Designing a minibinder against a betaproteobacterial RNA 2',3'-cyclic phosphodiesterase

Arginines, histidines and aromatic rings crowd this site on an RNA 2',3'-cyclic phosphodiesterase from Betaproteobacteria. A binder has to displace water from that charged surface and make up the cost with salt bridges, hydrogen bonds and close packing. Every structure and binding effect described here is computed, and none has been measured in a laboratory.

Target sequence: MTHPDASAPTDRLFLALWPDTRLRGALARHADDWRWPRSARRVRTEKLHLTLHFIGEVVRSRTAALIDALAVPCAPFQLALGRPANWAHGLAVLEIVRPPAALADLHGALGEALQRAGLAVERRAFRPHVTLARQAAGALPPAQGPELAWAVRGYALVVSDPGAGGGYRVLAHYPAQGAGG

Starting binder, 94 residues: NYRYRYSSDSLNAYFYVDIGEDSVYVYAYYRSRDKSGKRRSKSLKKSKKASKKKRKKVKKLAEDYLWALEDADEEDIKELFEEFEEEFEKIFNQ

Folding the sequences together gives this model.
Amino acid sequence: MTHPDASAPTDRLFLALWPDTRLRGALARHADDWRWPRSARRVRTEKLHLTLHFIGEVVRSRTAALIDALAVPCAPFQLALGRPANWAHGLAVLEIVRPPAALADLHGALGEALQRAGLAVERRAFRPHVTLARQAAGALPPAQGPELAWAVRGYALVVSDPGAGGGYRVLAHYPAQGAGG
Amino acid sequence: NYRYRYSSDSLNAYFYVDIGEDSVYVYAYYRSRDKSGKRRSKSLKKSKKASKKKRKKVKKLAEDYLWALEDADEEDIKELFEEFEEEFEKIFNQ
Repeated sequence: MTHPDASAPTDRLFLALWPDTRLRGALARHADDWRWPRSARRVRTEKLHLTLHFIGEVVRSRTAALIDALAVPCAPFQLALGRPANWAHGLAVLEIVRPPAALADLHGALGEALQRAGLAVERRAFRPHVTLARQAAGALPPAQGPELAWAVRGYALVVSDPGAGGGYRVLAHYPAQGAGG
Repeated sequence: NYRYRYSSDSLNAYFYVDIGEDSVYVYAYYRSRDKSGKRRSKSLKKSKKASKKKRKKVKKLAEDYLWALEDADEEDIKELFEEFEEEFEKIFNQ
């Protein structure tokens, strides 16, 4: 009969485009222009992001190797934020307007790197967006979406820490490179 | 197949949906412990024959729930699992 072991500790990880402070402020100000139902819970400004890949639970001892494995070439590009939308189950989001090919290329390259590292890759079609609020069914966006430019200069590997007040901690930043990359 | 897993000291949750040729399979559960140590659990495990129309509805439901589960906190995760069960049953009780 095997004795019970403490499970090896894990971190809940995702890959994301991580807005700088100015863009986070602009997103928060845009969110102020929505008419929110009482139930709505806005995403805190420091947690605003665009998810590239949700990775899930990874044994913490594997983190250093994963950080290295997820370093892929990333050309800089611009994103247009965005088209307000209400997604099912109370998500209020800004969708990326006319996503550039470079975003899809980055998403694909990271997917391949995850597969080489033995990690599952999400099957849903990539729908690039920033979530503004949860439990926001019936929220009314402003008539015009914001006209925010996001100068993407890299991506990040992030820990989603369920017990921490801040919730997210960046483990690694990956700067964008030139075309020779 | 559509999969989601979350594990912490206070919540273990699993979501799985498979769309077959003539059927759908769902296995979704969570088990939680509150601050006082009280446990709560809920599970749904179903295999259903399903028309093409119903299979498309289940596929969309699963995809929508995975979007909502992404980055959800633990209270949202539990609520979403309960709502998923209700919405799934509506597809087959219409």

The binder meets the target with its first strand, two helices and the loop between those helices. Each mutant is built on and compared with the parent sequence, meaning the best design up to that point.

Carrying S10K, the binder is predicted to attach more firmly. Ser10, in the loop after the first strand, has no lasting contact. Lysine hydrogen-bonds to the backbone of the target's Thr10 and packs against its Arg12, Glu57 and Pro162, while its own backbone bonds to Glu57. The longer reach seems to outweigh the like charge of the target's nearby Arg60. The pose also shifts: the binder's Tyr6 takes over from Tyr4 at the target's Arg12 and Phe54, and Ser8 gains a bond to the target's Glu57. S10K joins the parent sequence.

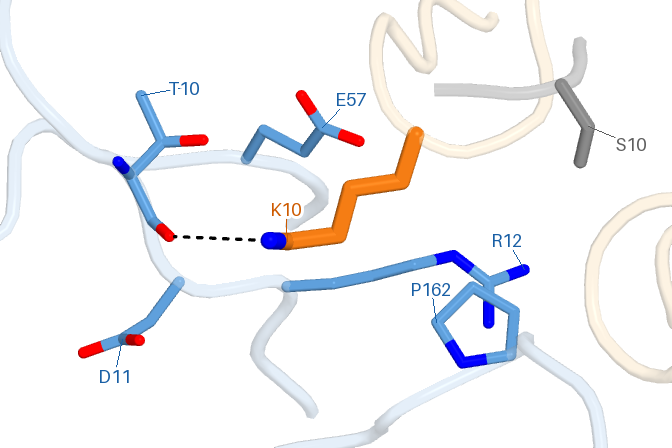
S10K, with the old binder laid onto the new pose, shows the old side chain in gray, the new in orange and the target's Thr10, Arg12, Glu57 and Pro162 in blue. Only one of the repeated predictions is pictured each time, with dashes for its possible hydrogen bonds; only those that persist from model to model count as bonds in the text.

Modelled engagement of the target by the E63D + D64N mutant wanes. Both positions lie in the first helix and keep their packing, 63 against the target's Arg124 and 64 against its Ala88. The contacts do not explain the decline, though shortening one acid and neutralizing another may suit these arginine-rich surroundings less well. The parent sequence stays.

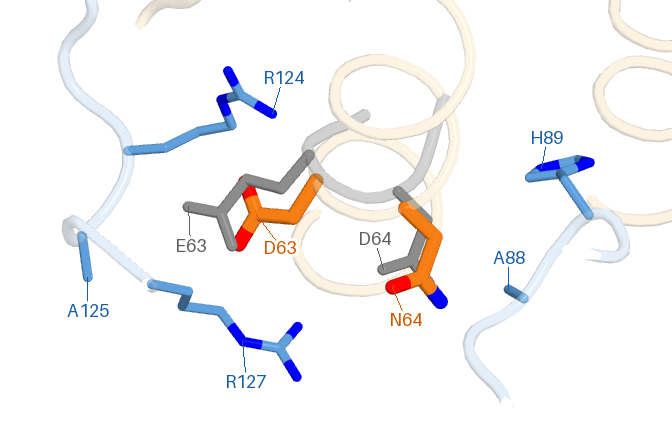
E63D + D64N beside the target's Ala88, His89, Arg124 and Arg127.

The prediction is that R5V + L11E greatly weakens binding. Arg5, in the first strand, only grazes the target's Glu122, whereas Leu11, in the following loop, packs on its Pro162. Neither replacement holds a contact, and the binder's Ser8 and Lys10 lose their bonds to the target's Glu57. A carboxylate is a poor partner for a proline ring and may unsettle the loop, but the two swaps cannot be separated. Both are dropped.

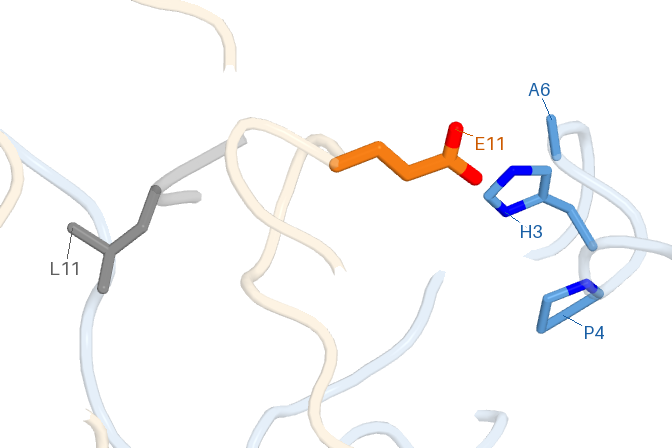
L11E, with the old binder laid onto the new pose, near the target's His3, Pro4 and Ala6.

With E70M + E75G, the binder is expected to attach far less firmly. Glu70, in the loop between the helices, forms a salt bridge with the target's Arg124, packs on its Phe54 and bonds through the backbone to its Arg12, despite lying near the target's acidic Glu122. Glu75, in the second helix, pairs with the target's Arg41. The mutant has no reliable pose, plausibly because both charge pairs are removed, and is set aside.

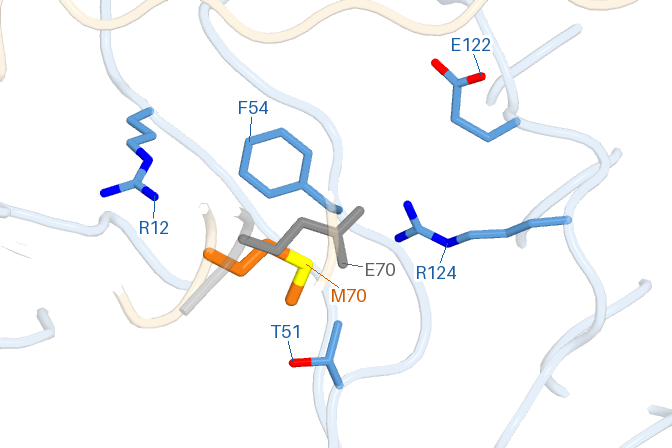
E70M among the target's Arg12, Phe54, Glu122 and Arg124.

Predicted engagement by the D71N + L80V mutant falls sharply. Asp71, in the same loop, hydrogen-bonds to the target's Thr131 and, through its backbone, to Arg134; asparagine only brushes them. In the second helix, Val80 packs on the target's His89 as leucine does. The contacts point to the lost acid, although valine's poor fit to helices could contribute. Neither swap is kept.

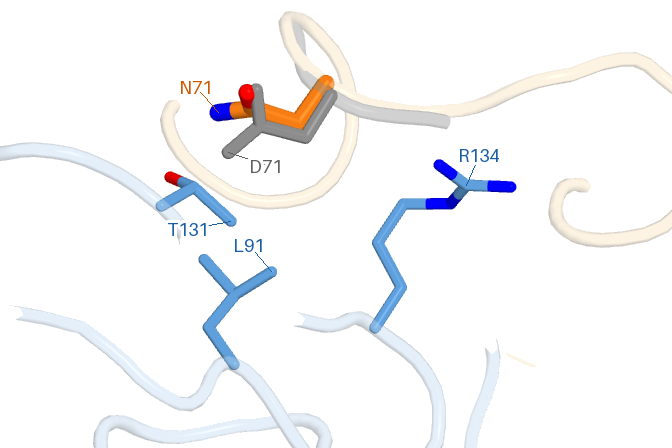
D71N beside the target's Leu91, Thr131 and Arg134.

E70S + D73G is computed to weaken binding severely. Along with Glu70, this removes the binder's Asp73, a loop residue that forms salt bridges with the target's Arg41 and Arg134. Serine and glycine offer no charge in return, and glycine may loosen the loop. No dependable pose emerges, and the parent sequence stands.

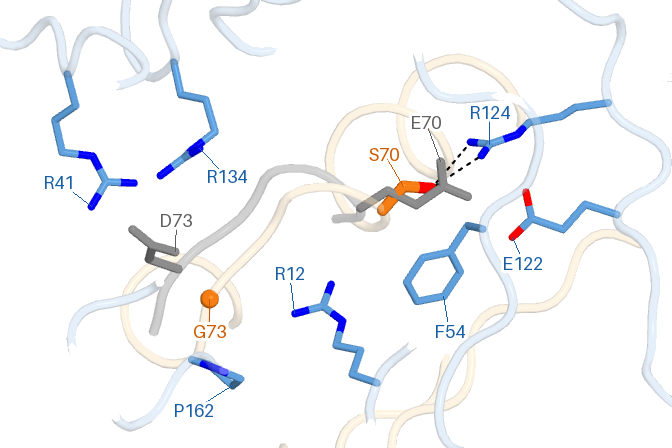
E70S + D73G with the target's Arg12, Arg41, Phe54, Arg124 and Arg134.

Carrying L66N + E70M, the binder is predicted to hold on much less firmly. Leu66, in the first helix, packs on the target's Arg124, the same residue that the binder's Glu70 pairs with. The swaps therefore take away both a nonpolar surface and a countercharge from one arginine, which may be why the model cannot place the binder with confidence. The mutant is discarded.

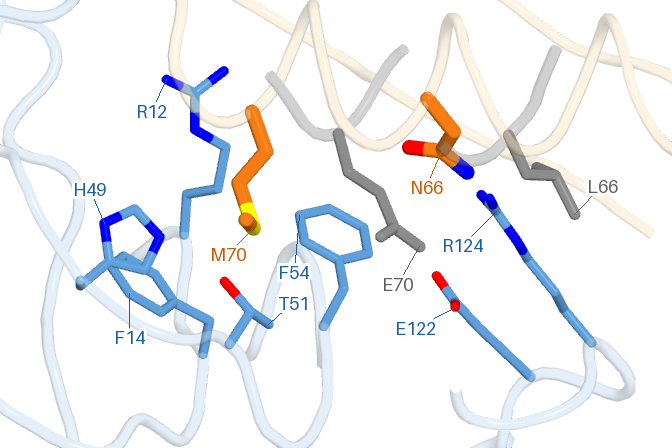
L66N + E70M near the target's Arg12, Phe54, Glu122 and Arg124.

Engagement by the A72P mutant is expected to decline. Ala72, between the helices, lightly touches the target's Arg12, Arg134 and Pro162, and proline keeps only the touch on Arg134. Further away, the binder's Tyr6 leaves the target's Arg12 and Phe54, and Ser8 loses its bond to the target's Glu57. Proline's rigid backbone may reshape the loop and alter how the strand sits. Alanine stays.

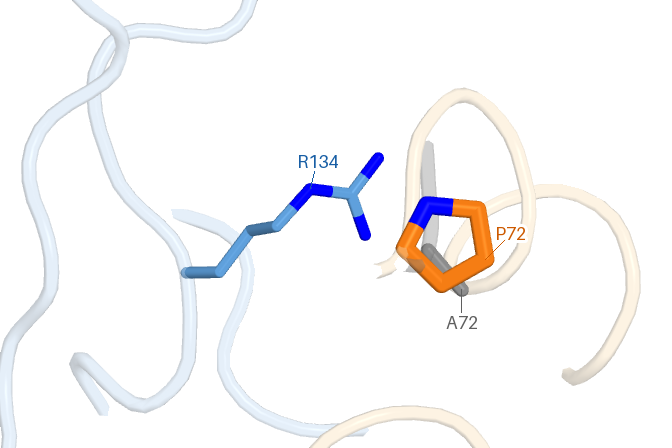
A72P beside the target's Arg134.

The model suggests that L66F weakens binding by a wide margin. Leucine packs on the target's Arg124, but phenylalanine finds no stable partner. The binder also loses the bond from Lys10 to the target's Glu57 and the salt bridge from Asp73 to the target's Arg134. Aromatic rings often stack well on arginine, so the problem here is probably shape or bulk. Leucine is retained.

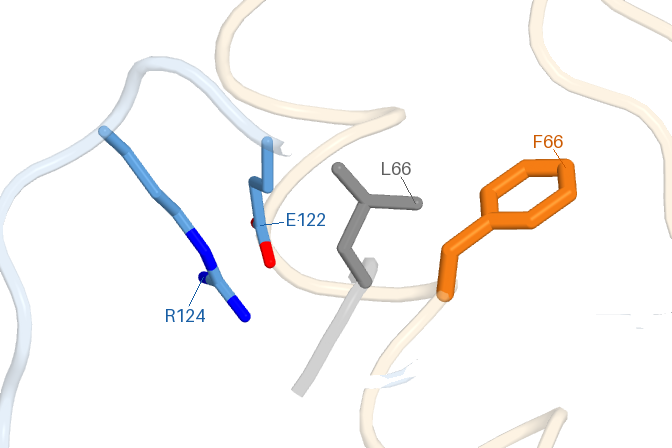
L66F near the target's Glu122 and Arg124.

With E70F, predicted attachment is far less firm. A ring could in principle pack on the target's Phe54, but it cannot replace the salt bridge to the target's Arg124, and no trustworthy pose results. This swap isolates position 70. Together with the methionine and serine mutants, it suggests that the acid matters, and Glu70 remains.

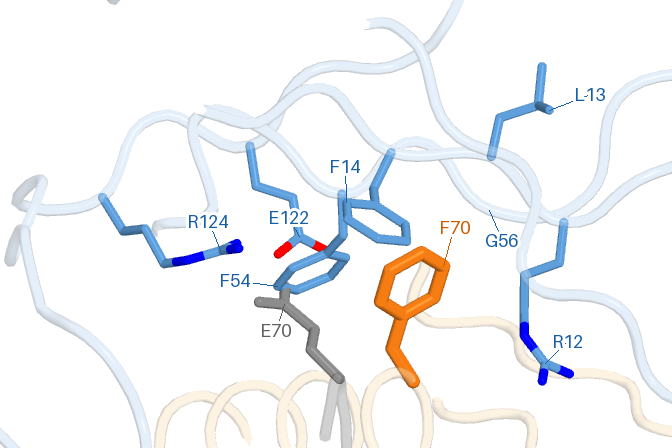
E70F among the target's Arg12, Phe14, Phe54, Glu122 and Arg124.

Computed engagement by the D64T mutant drops steeply. Threonine keeps aspartate's packing on the target's Ala88 and adds a hydrogen bond to its His89. However, the binder's Tyr6 loses its bond to the target's Arg12, and Ser8 and Lys10 lose theirs to the target's Glu57. As with asparagine here, a negative charge disappears near the target's Arg127, which may cost more than the new bond returns. The swap is dropped.

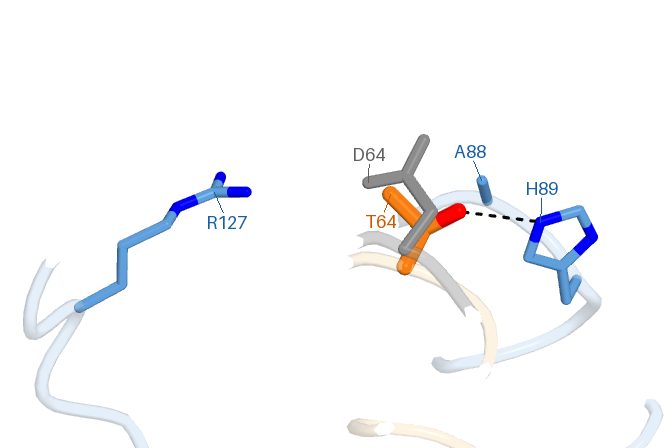
D64T beside the target's Ala88, His89 and Arg127.

The prediction is that L69I + L80S strengthens binding. At the end of the first helix, Ile69 loses leucine's backbone bond to the target's Arg12, while Ser80 still packs on the target's His89. The residues between them gain bonds: the backbones of the binder's Ala68 and Ala72 reach the target's Arg134 and Arg12, respectively, and Asp71 bonds to the target's His49. The binder's Tyr6 loses its bond to that Arg12, and Asp73 its bridge to that Arg134. A better seated loop may explain the net gain, though neither swap can be credited alone. Both enter the parent sequence.

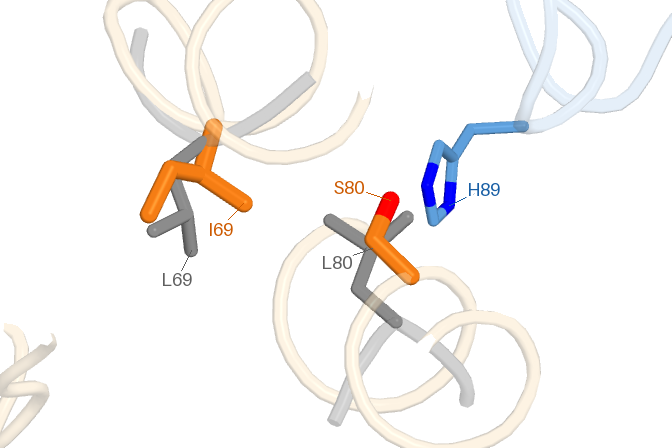
L69I + L80S, with the target's His89.

Carrying W67Y + I69L, the binder is expected to attach more firmly. Trp67, in the first helix, packs among the target's Trp87, Arg124, Arg127 and His129. Tyrosine keeps that packing and adds hydrogen bonds to the backbone of the target's Ala125 and Arg127, as suits a ring tipped with a hydroxyl. The restored Leu69 recovers its backbone bond to the target's Arg12, and the binder's Leu66 gains one to the target's Arg124. Either swap could contribute, and both are carried forward.

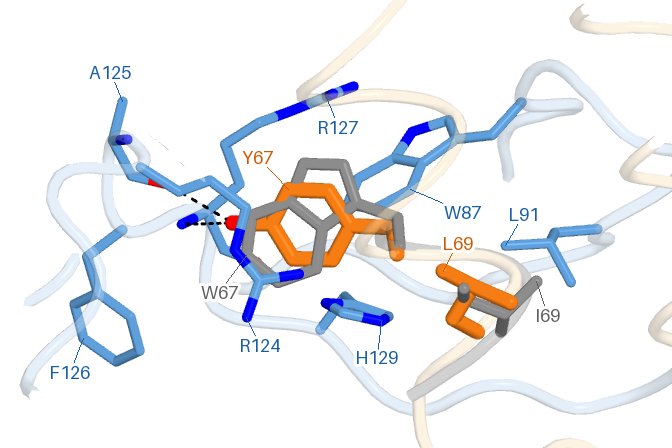
W67Y + I69L with the target's Trp87, Arg124, Ala125, Arg127 and His129.

Modelled engagement by the Y6N + D64T mutant wanes greatly. In the current parent sequence, Tyr6 again bonds to the target's Arg12 and packs on its Phe54, and Asp64 forms a salt bridge with the target's Arg127. Asn6 packs on the target's Pro162 instead, leaving the binder's Tyr4 to fill in, and Thr64 trades the salt bridge for a bond to the target's His89. Since D64T alone is already costly in the earlier prediction, the share due to Y6N is unclear. Neither is adopted.

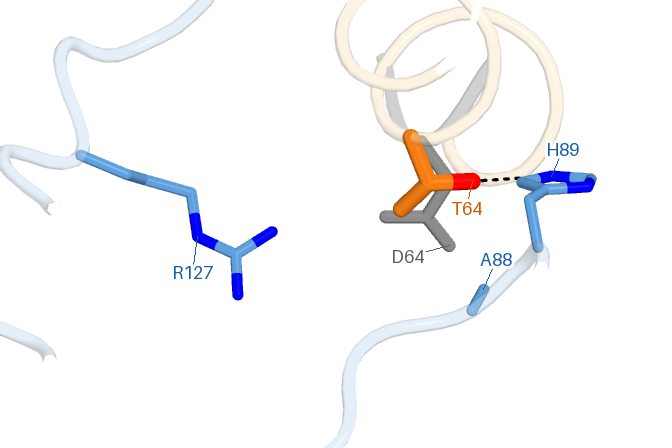
D64T with the target's Ala88, His89 and Arg127.

E83D is predicted to weaken binding. Glu83, in the second helix, packs on the target's His89 and hydrogen-bonds to its backbone. Aspartate still packs and bonds there, but no longer to the backbone, and the binder's Ser80 loses its contacts with the histidine. With the charge unchanged, shorter reach is the likely cause. Glutamate stays.

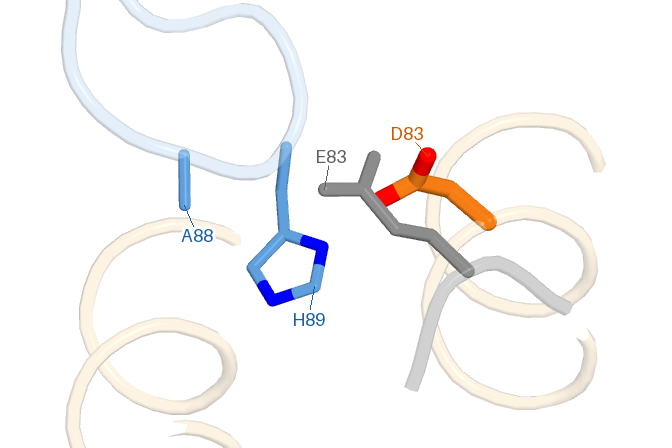
E83D beside the target's Ala88 and His89.

With E83A, the binder is computed to attach less firmly. Alanine cannot make glutamate's hydrogen bond and only grazes the target's His89. The binder's Tyr65 also stops packing on that histidine, and Ser80 loses its backbone bond to it. Both shorter side chains thus seem to loosen a cluster of contacts, and the parent sequence is unchanged.

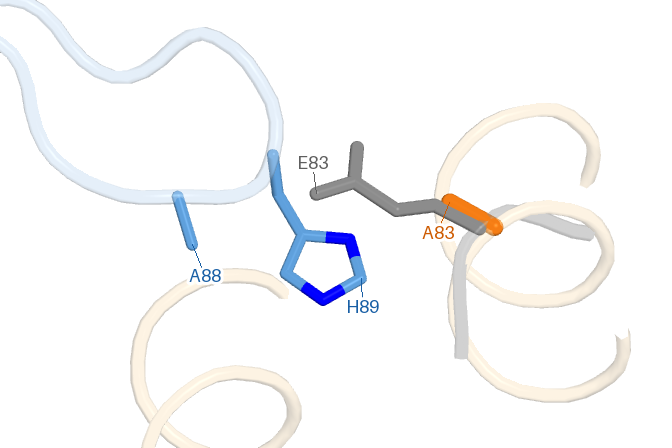
E83A beside the target's Ala88 and His89.

The best design overall carries S10K + W67Y + L80S, with position 69 back to leucine. Its modelled interface is confident, and it is predicted to bind far better than the starting binder.

Final sequence: NYRYRYSSDKLNAYFYVDIGEDSVYVYAYYRSRDKSGKRRSKSLKKSKKASKKKRKKVKKLAEDYLYALEDADEEDIKESFEEFEEEFEKIFNQ

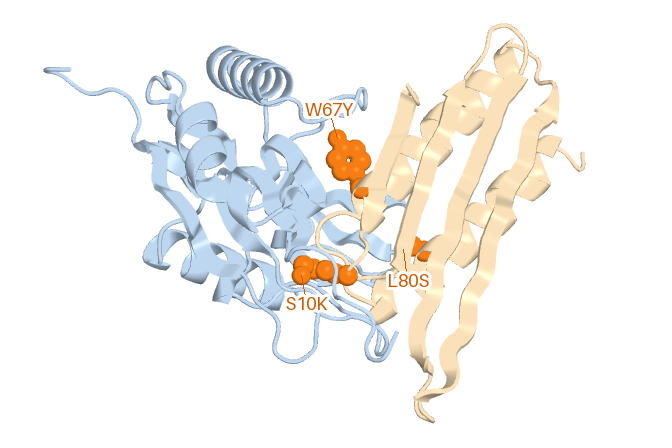
The final complex, with the target in pale blue, the binder in pale orange and side chains that differ from the start as orange spheres.

The predictions favor a binder that meets this target's arginines with acids. The clearest cases are Glu70, facing the target's Arg124, and Asp64, facing its Arg127. The binder's Asp73, Glu75 and Asp76 pair with the target's Arg41, Asp76 also reaches its Arg134, and Asp71 bonds to its His49 and Tyr168, although none of these acids is tested alone.

Around those charges, the models favor side chains of particular reach and shape. The binder's Lys10 spans the target's Thr10, Glu57 and Pro162, supported by Leu11 on that proline and Tyr6 on the target's Phe54. The first helix does best with Leu66 against the target's Arg124 and, in combination with Leu69, Tyr67 bonding to the target's backbone. In the second helix, Ser80 and the long Glu83 hold the target's His89. The predictions argue against removing the interface acids, shortening the side chain at 83, or placing phenylalanine at 66 or proline at 72.